# A minibinder against a Phenylobacterium GFA family protein

The target, a GFA family protein from Phenylobacterium sp.: MKKTYHGSCHCQAVAFEVDLDLQAGTSKCDCSFCTKNRYWKAFAQAKDVRVLQGQDQLTDYQWGPKHLHLWFCKHCGARPYGTGELEELGGAFYAINLACLDDLAPEEWVAAPVFVMDGRHGEYEREADVRGHL

The starting minibinder: QKETFFEKLKKVVKKVVEEGYPDEEDEYILRELAFDLFQMGFSEERTEEILRRLLERRRRENQ

Predicted starting complex, target first:
Amino acid sequence: MKKTYHGSCHCQAVAFEVDLDLQAGTSKCDCSFCTKNRYWKAFAQAKDVRVLQGQDQLTDYQWGPKHLHLWFCKHCGARPYGTGELEELGGAFYAINLACLDDLAPEEWVAAPVFVMDGRHGEYEREADVRGHL
Amino acid sequence: QKETFFEKLKKVVKKVVEEGYPDEEDEYILRELAFDLFQMGFSEERTEEILRRLLERRRRENQ
Repeated sequence: MKKTYHGSCHCQAVAFEVDLDLQAGTSKCDCSFCTKNRYWKAFAQAKDVRVLQGQDQLTDYQWGPKHLHLWFCKHCGARPYGTGELEELGGAFYAINLACLDDLAPEEWVAAPVFVMDGRHGEYEREADVRGHL
Repeated sequence: QKETFFEKLKKVVKKVVEEGYPDEEDEYILRELAFDLFQMGFSEERTEEILRRLLERRRRENQ
């Protein structure tokens, strides 16, 4: 069942709510971006996300095909979420950084299933062989 | 019977790529978005449909 979580960047300039069922799964990726940023995420449709403040305080980073907005707070550097546009889905979707959810208990977090993608080889449909460093 | 998350994902990606003949950039995008859609809870069939329509749209817009 979905549960509402409250998230923010470290300096609180950015704040949001998201409805997630973490038992449906979370993800890590071994691509260079996720490795450098320690990015452990869950995905949500726009209807399940409410940005309360600070979207204008986020800096946009894009790379590769530039189909995703890899936002970070321009003040503290934290990455509360990224977004992608997919009109076939009816608009934006969000990659939520679980580390930015202020009311996610550690026990709840570690109990959630984790899917680890082989993004290093661009093979997102394939599980990463080595994951202990992520 | 115990088809895993990644086995289902591979099947969807393979079908879309084989039927749509994407270039390298589009193939990368399709692989990444397939995962994202699965994580959001979309079925294999719905994911295939969304990705096929995305590829069609990208071809129109890139021409």

Every structure and binding outcome described here was computed, and none was measured.

## Helix 1 and the salt bridges of helix 3

The starting design served as the first template. The first swap, L9A, shortened a leucine in the binder's helix 1 that rested against target E125. It was predicted to diminish binding sharply, and the mutant could not be placed reliably on the target. Alanine probably had too little reach to cover the glutamate's side chain or support the binder's own helices.

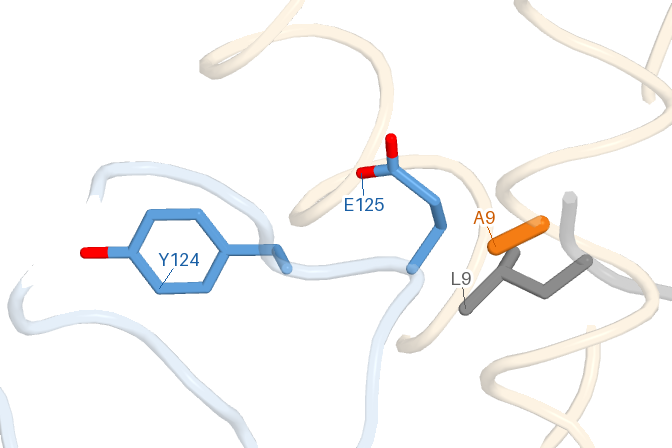
L9A overlaid on the template's pose near target Y124 and E125, with the old side chain gray, the new one orange and target residues blue. Throughout, dashed lines are the polar contacts of just the one model drawn; the text counts only contacts that most of the models share.

F5I replaced a helix 1 ring that lay against target F115. Predicted binding diminished greatly. Isoleucine still touched F115, but binder K10, V13 and L37 lost contact with target R126, E125 and L86, respectively. The broad ring may have helped seat the whole helix.

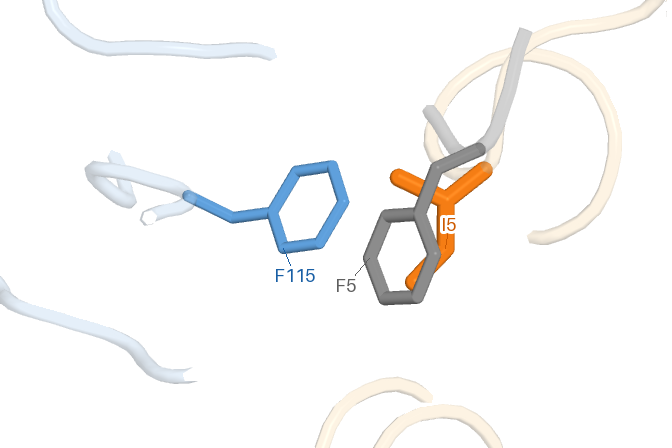
F5I beside target F115.

In helix 3, R57Y exchanged an arginine that formed salt bridges with target E87 and E88. A steep drop in binding was predicted, with no dependable pose. Tyrosine can donate a hydrogen bond, but it lacks the positive charge that presumably suited this acidic pair.

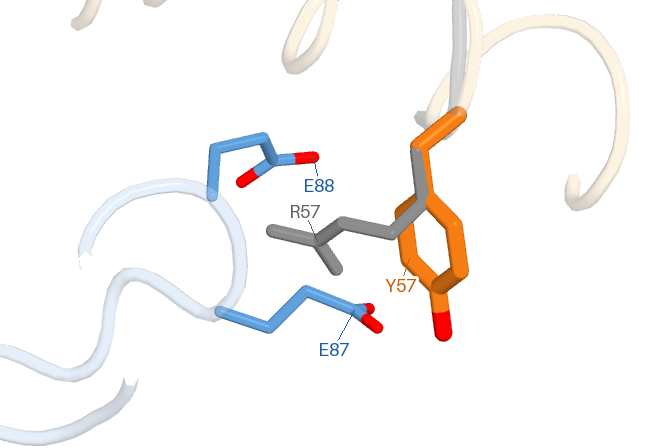
R57Y overlaid on the template's pose near target E87 and E88.

## Helix 2 and the surface around target F43

M40F altered a helix 2 methionine nestled among target F43, A44, Q45, L89 and F93. This mutant was predicted to diminish binding severely. The ring kept all those partners and binder I50 gained target E88, but binder D36, F42 and R53 lost target F93, Q45 and E88, respectively. A rigid ring may have displaced neighbors that flexible methionine accommodated.

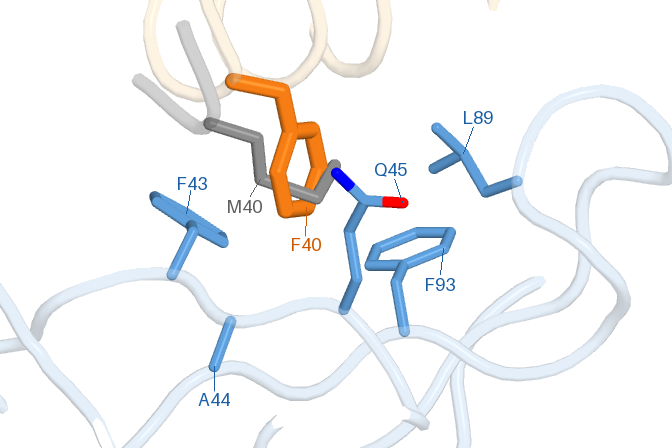
M40F among target F43, A44, Q45, L89 and F93.

Next door, Q39H replaced a glutamine that leaned on target F43. The prediction was for much diminished binding. Histidine kept F43, reached target G25, T26 and S27, and hydrogen-bonded to the G25 backbone. However, binder K10 and V13 came away from the target, and binder M40 lost target L89. Local gains apparently came at the expense of the wider fit.

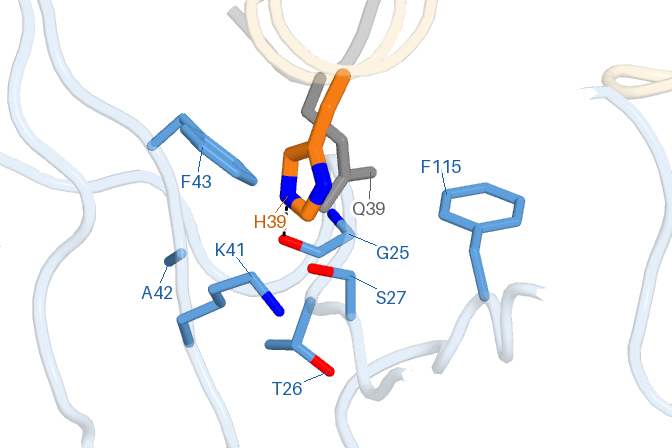
Q39H with target G25, T26, S27, F43 and F115 among the surrounding residues.

## Charged and nonpolar sites across the three helices

R57E reversed the charge of the binder arginine paired with target E87 and E88. Binding was predicted to diminish drastically, and no credible pose emerged. A glutamate here would be expected to turn attraction into repulsion.

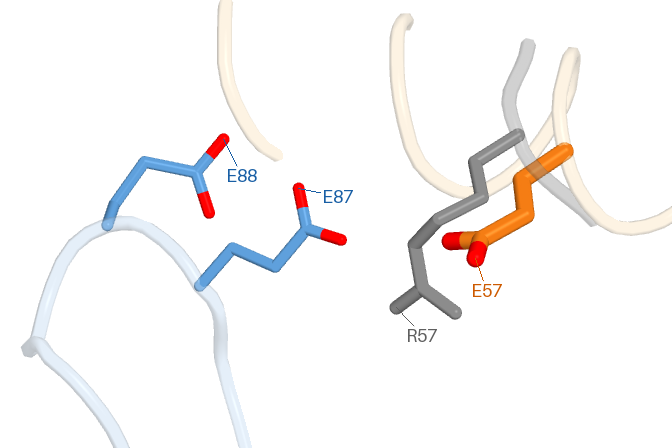
R57E near target E87 and E88.

F5L put leucine in place of the binder ring that met target F115. The swap was predicted to diminish binding heavily. Leucine retained F115, yet binder K10 again lost target R126, and binder V13 lost target E125. With two aliphatic replacements behaving alike, this site seemed to need the size or flatness of phenylalanine.

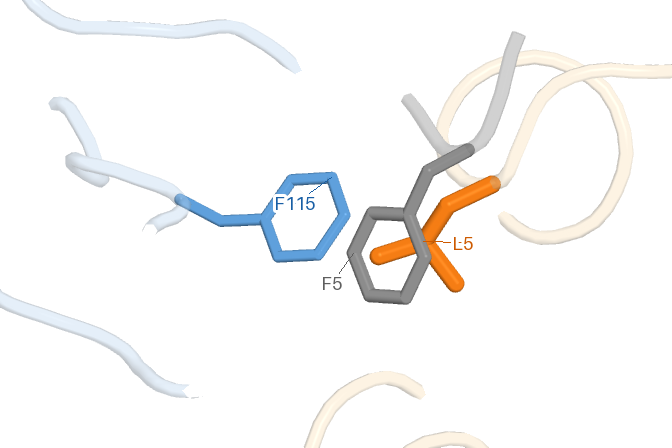
F5L beside target F115.

D36L changed a helix 2 aspartate lying against target F43 and F93. It was predicted to diminish binding by a wide margin, leaving no trustworthy pose. A nonpolar residue would seem a natural partner for two aromatic rings, and the contacts offered no explanation. Leucine's particular shape may have fitted poorly.

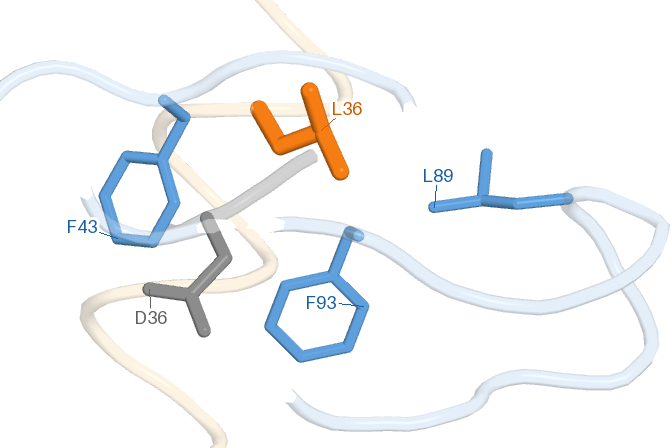
D36L near target F43, L89 and F93.

L9G removed the binder side chain that rested on target E125. Modelled binding diminished markedly, and the placement of the mutant was uncertain. As with alanine, lost bulk was the likely cause, perhaps compounded by glycine's tendency to loosen helices.

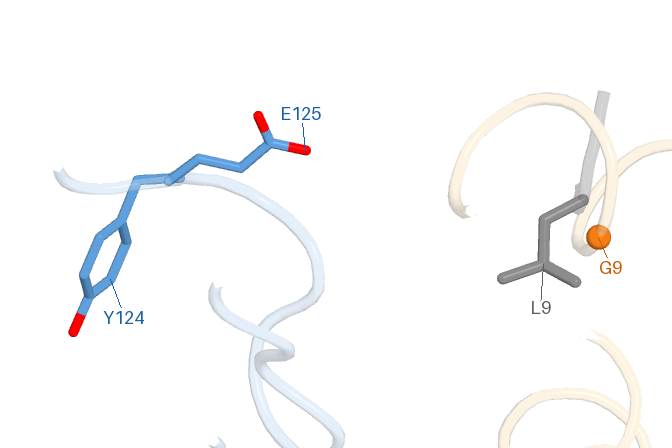
L9G near target Y124 and E125.

Q39L made the binder glutamine beside target F43 nonpolar. Predicted binding stayed about the same, and the template was retained. Leucine touched target G25, S27, F43 and F115, while binder F35 lost target F43 and binder L37 lost target L86. The gains and losses may have cancelled. Unlike histidine, leucine left the helix 1 contacts intact.

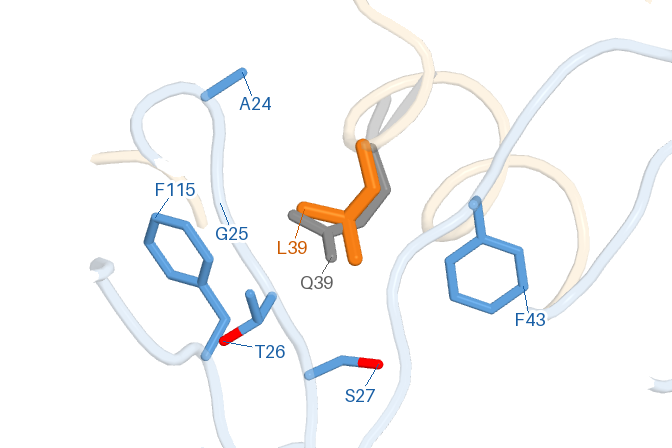
Q39L with target A24, G25, T26, S27, F43 and F115.

R57N substituted a short, neutral amide for the binder arginine bridging target E87 and E88. This was predicted to diminish binding, though less than tyrosine or glutamate had. Asparagine only grazed the acidic pair, and binder L54 lost target E88 as binder I50 gained it. Losing the salt bridges probably explained the decline, but the contacts did not show why it was milder.

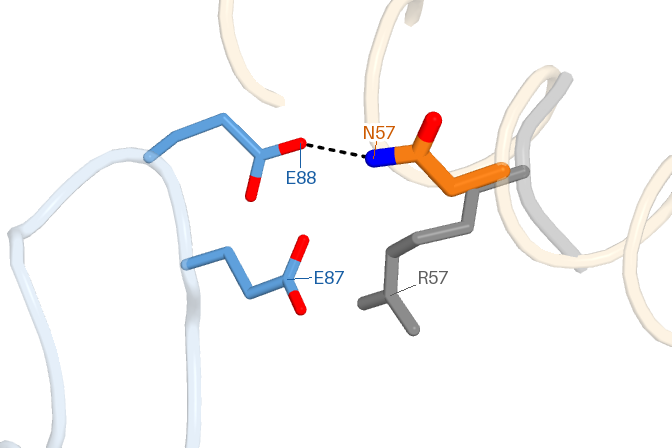
R57N beside target E87 and E88.

## The target's P65 loop and its acidic E87 patch

Y28R replaced a helix 2 tyrosine that touched target P65, H67, G122 and Y124 and hydrogen-bonded to Y124. The model predicted greatly diminished binding. Arginine found no stable partner, the binder shifted, and binder K10, V13 and E25 all lost contacts. The tyrosine had probably anchored this region by spanning two target loops.

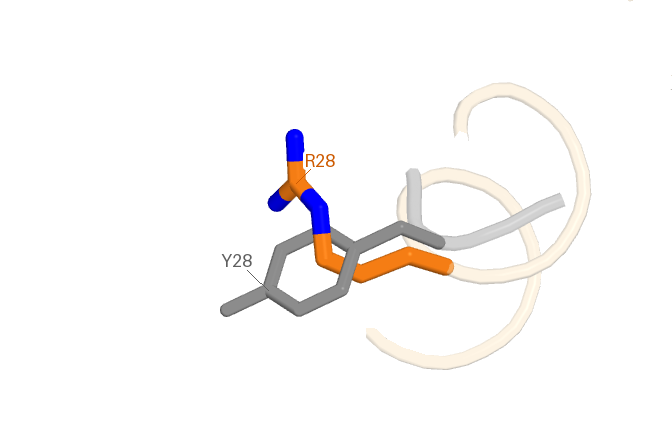
Y28R with the old binder overlaid on the new pose and no target residue near enough to be drawn.

R57M traded the binder arginine facing target E87 and E88 for a long, uncharged chain. A large loss of binding was predicted, and the mutant had no convincing pose. Length alone seemed insufficient: every replacement tried here had given up the positive charge, and every one had fared worse.

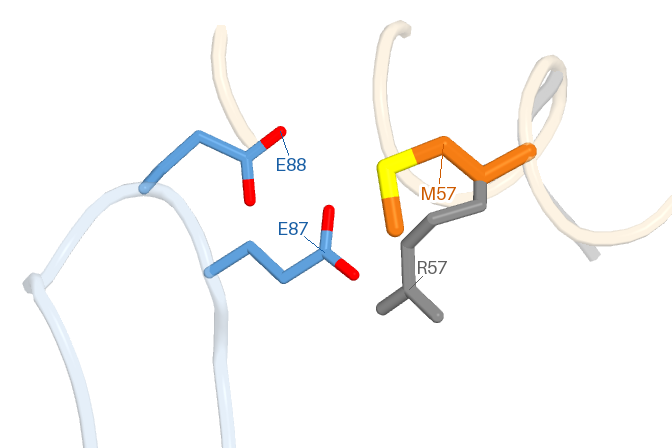
R57M near target E87 and E88.

I29L rearranged the branching of a helix 2 residue that sat against target P65 and H67. The swap was predicted to diminish binding. Leucine kept only H67, and neighboring binder E25 also lost target P65. Isoleucine's branch close to the backbone may have been what filled the space beside the proline.

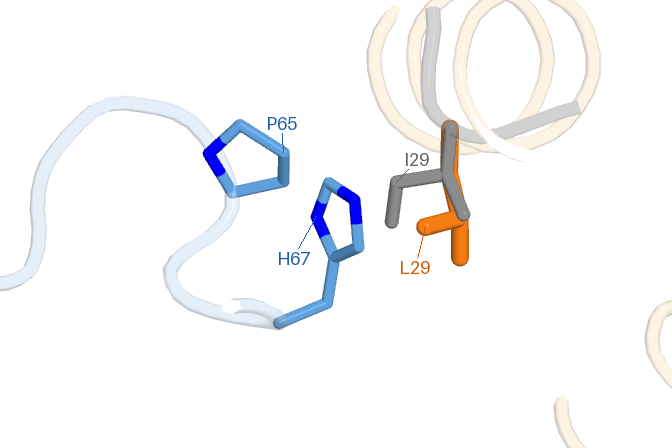
I29L beside target P65 and H67.

I29F placed a ring at the same binder site, where isoleucine met target P65 and H67. Here predicted binding diminished far more. Phenylalanine likewise kept only H67, binder Y28 lost target P65, and binder E32 lost its hydrogen bond to target H67. Extra bulk probably worsened the mismatch in shape.

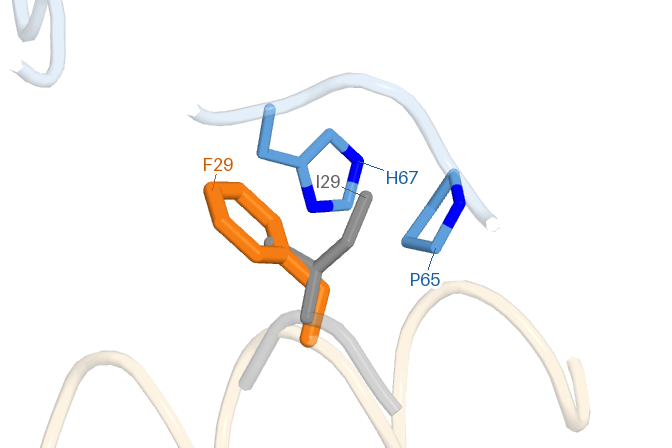
I29F beside target P65 and H67.

E25Y changed a glutamate near the start of helix 2 that touched target P65. Diminished binding was predicted for this mutant. Tyrosine kept P65 and added a hydrogen bond to the backbone of target G64, with no losses elsewhere, so the contacts did not account for the result.

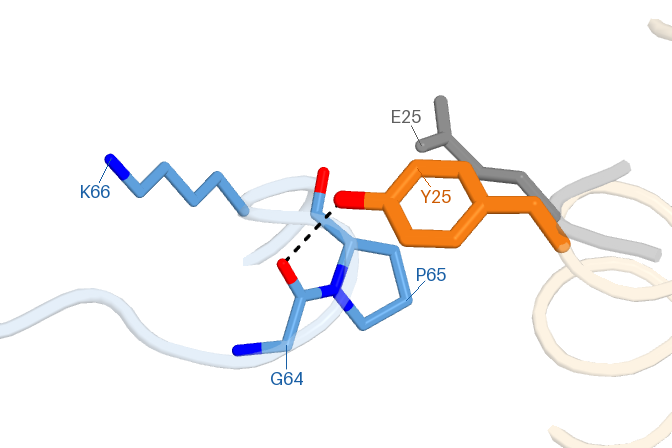
E25Y near target G64, P65 and K66.

## The E125 loop and the F43–F93 surface

K10R exchanged a helix 1 lysine lying along target E125 and R126 for another positive residue. It was predicted to boost binding, and this mutant became the template. Arginine kept both partners, despite sitting close to the like charge of R126. Its broad guanidinium group may have offered better packing or hydrogen bonding along the loop.

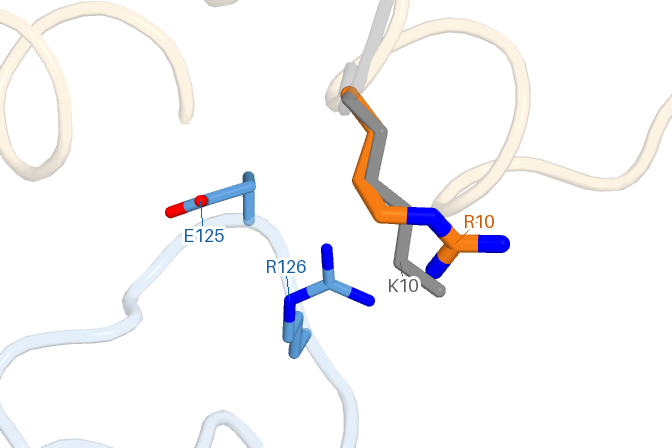
K10R beside target E125 and R126.

On the template carrying R10, D36I replaced the binder aspartate that lay against target F43 and F93. The swap was predicted to boost binding further and was carried forward. Isoleucine touched both rings, although binder L33 lost target H67. Removing a charge from this aromatic surface plausibly helped, but could not be the whole story, given leucine's outcome. Branching may have mattered, though leucine had been tried without R10, so the comparison was imperfect.

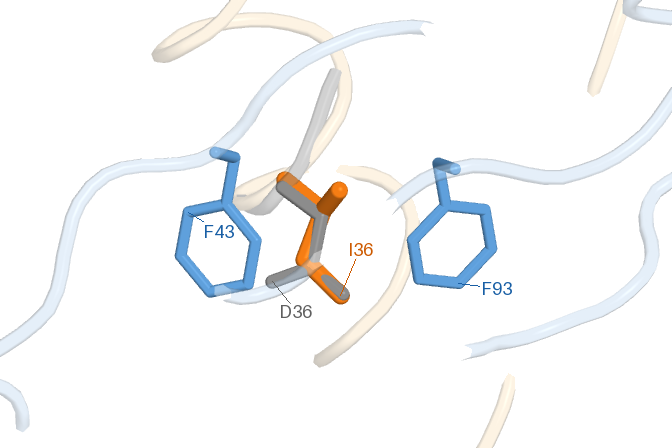
D36I against target F43 and F93.

## The whole interface

The best design combined K10R and D36I: QKETFFEKLRKVVKKVVEEGYPDEEDEYILRELAFILFQMGFSEERTEEILRRLLERRRRENQ

Together, the swaps were predicted to boost binding greatly over the start. In this confidently modelled complex, binder R10 also hydrogen-bonded to the backbone of target E125, and binder Q39 to that of target T26.

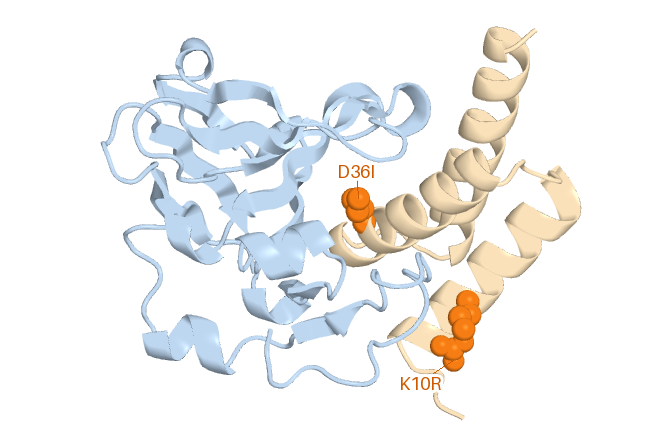
The final complex, with the target pale blue, the binder pale orange and the side chains changed by K10R and D36I as orange spheres.

The predictions favored a binder that held several target patches at once. In helix 1, that meant an aromatic F5 against target F115, a full-sized L9 against target E125, and arginine at position 10. In helix 2, it meant Y28 spanning the target's P65 and Y124 loops, isoleucines at 29 and 36, and flexible M40 beside target F43 and F93. In helix 3, it meant the long, positive R57 facing target E87 and E88. Binder position 39 accepted glutamine or leucine, and position 25 did better with glutamate than tyrosine.

The predictions disfavored shrinking binder position 9, removing the rings at 5 or 28, adding rings at 25, 29, 39 or 40, and giving up the positive charge at 57. They also argued against treating leucine and isoleucine as interchangeable, or judging a swap by a new hydrogen bond without checking the rest of the interface.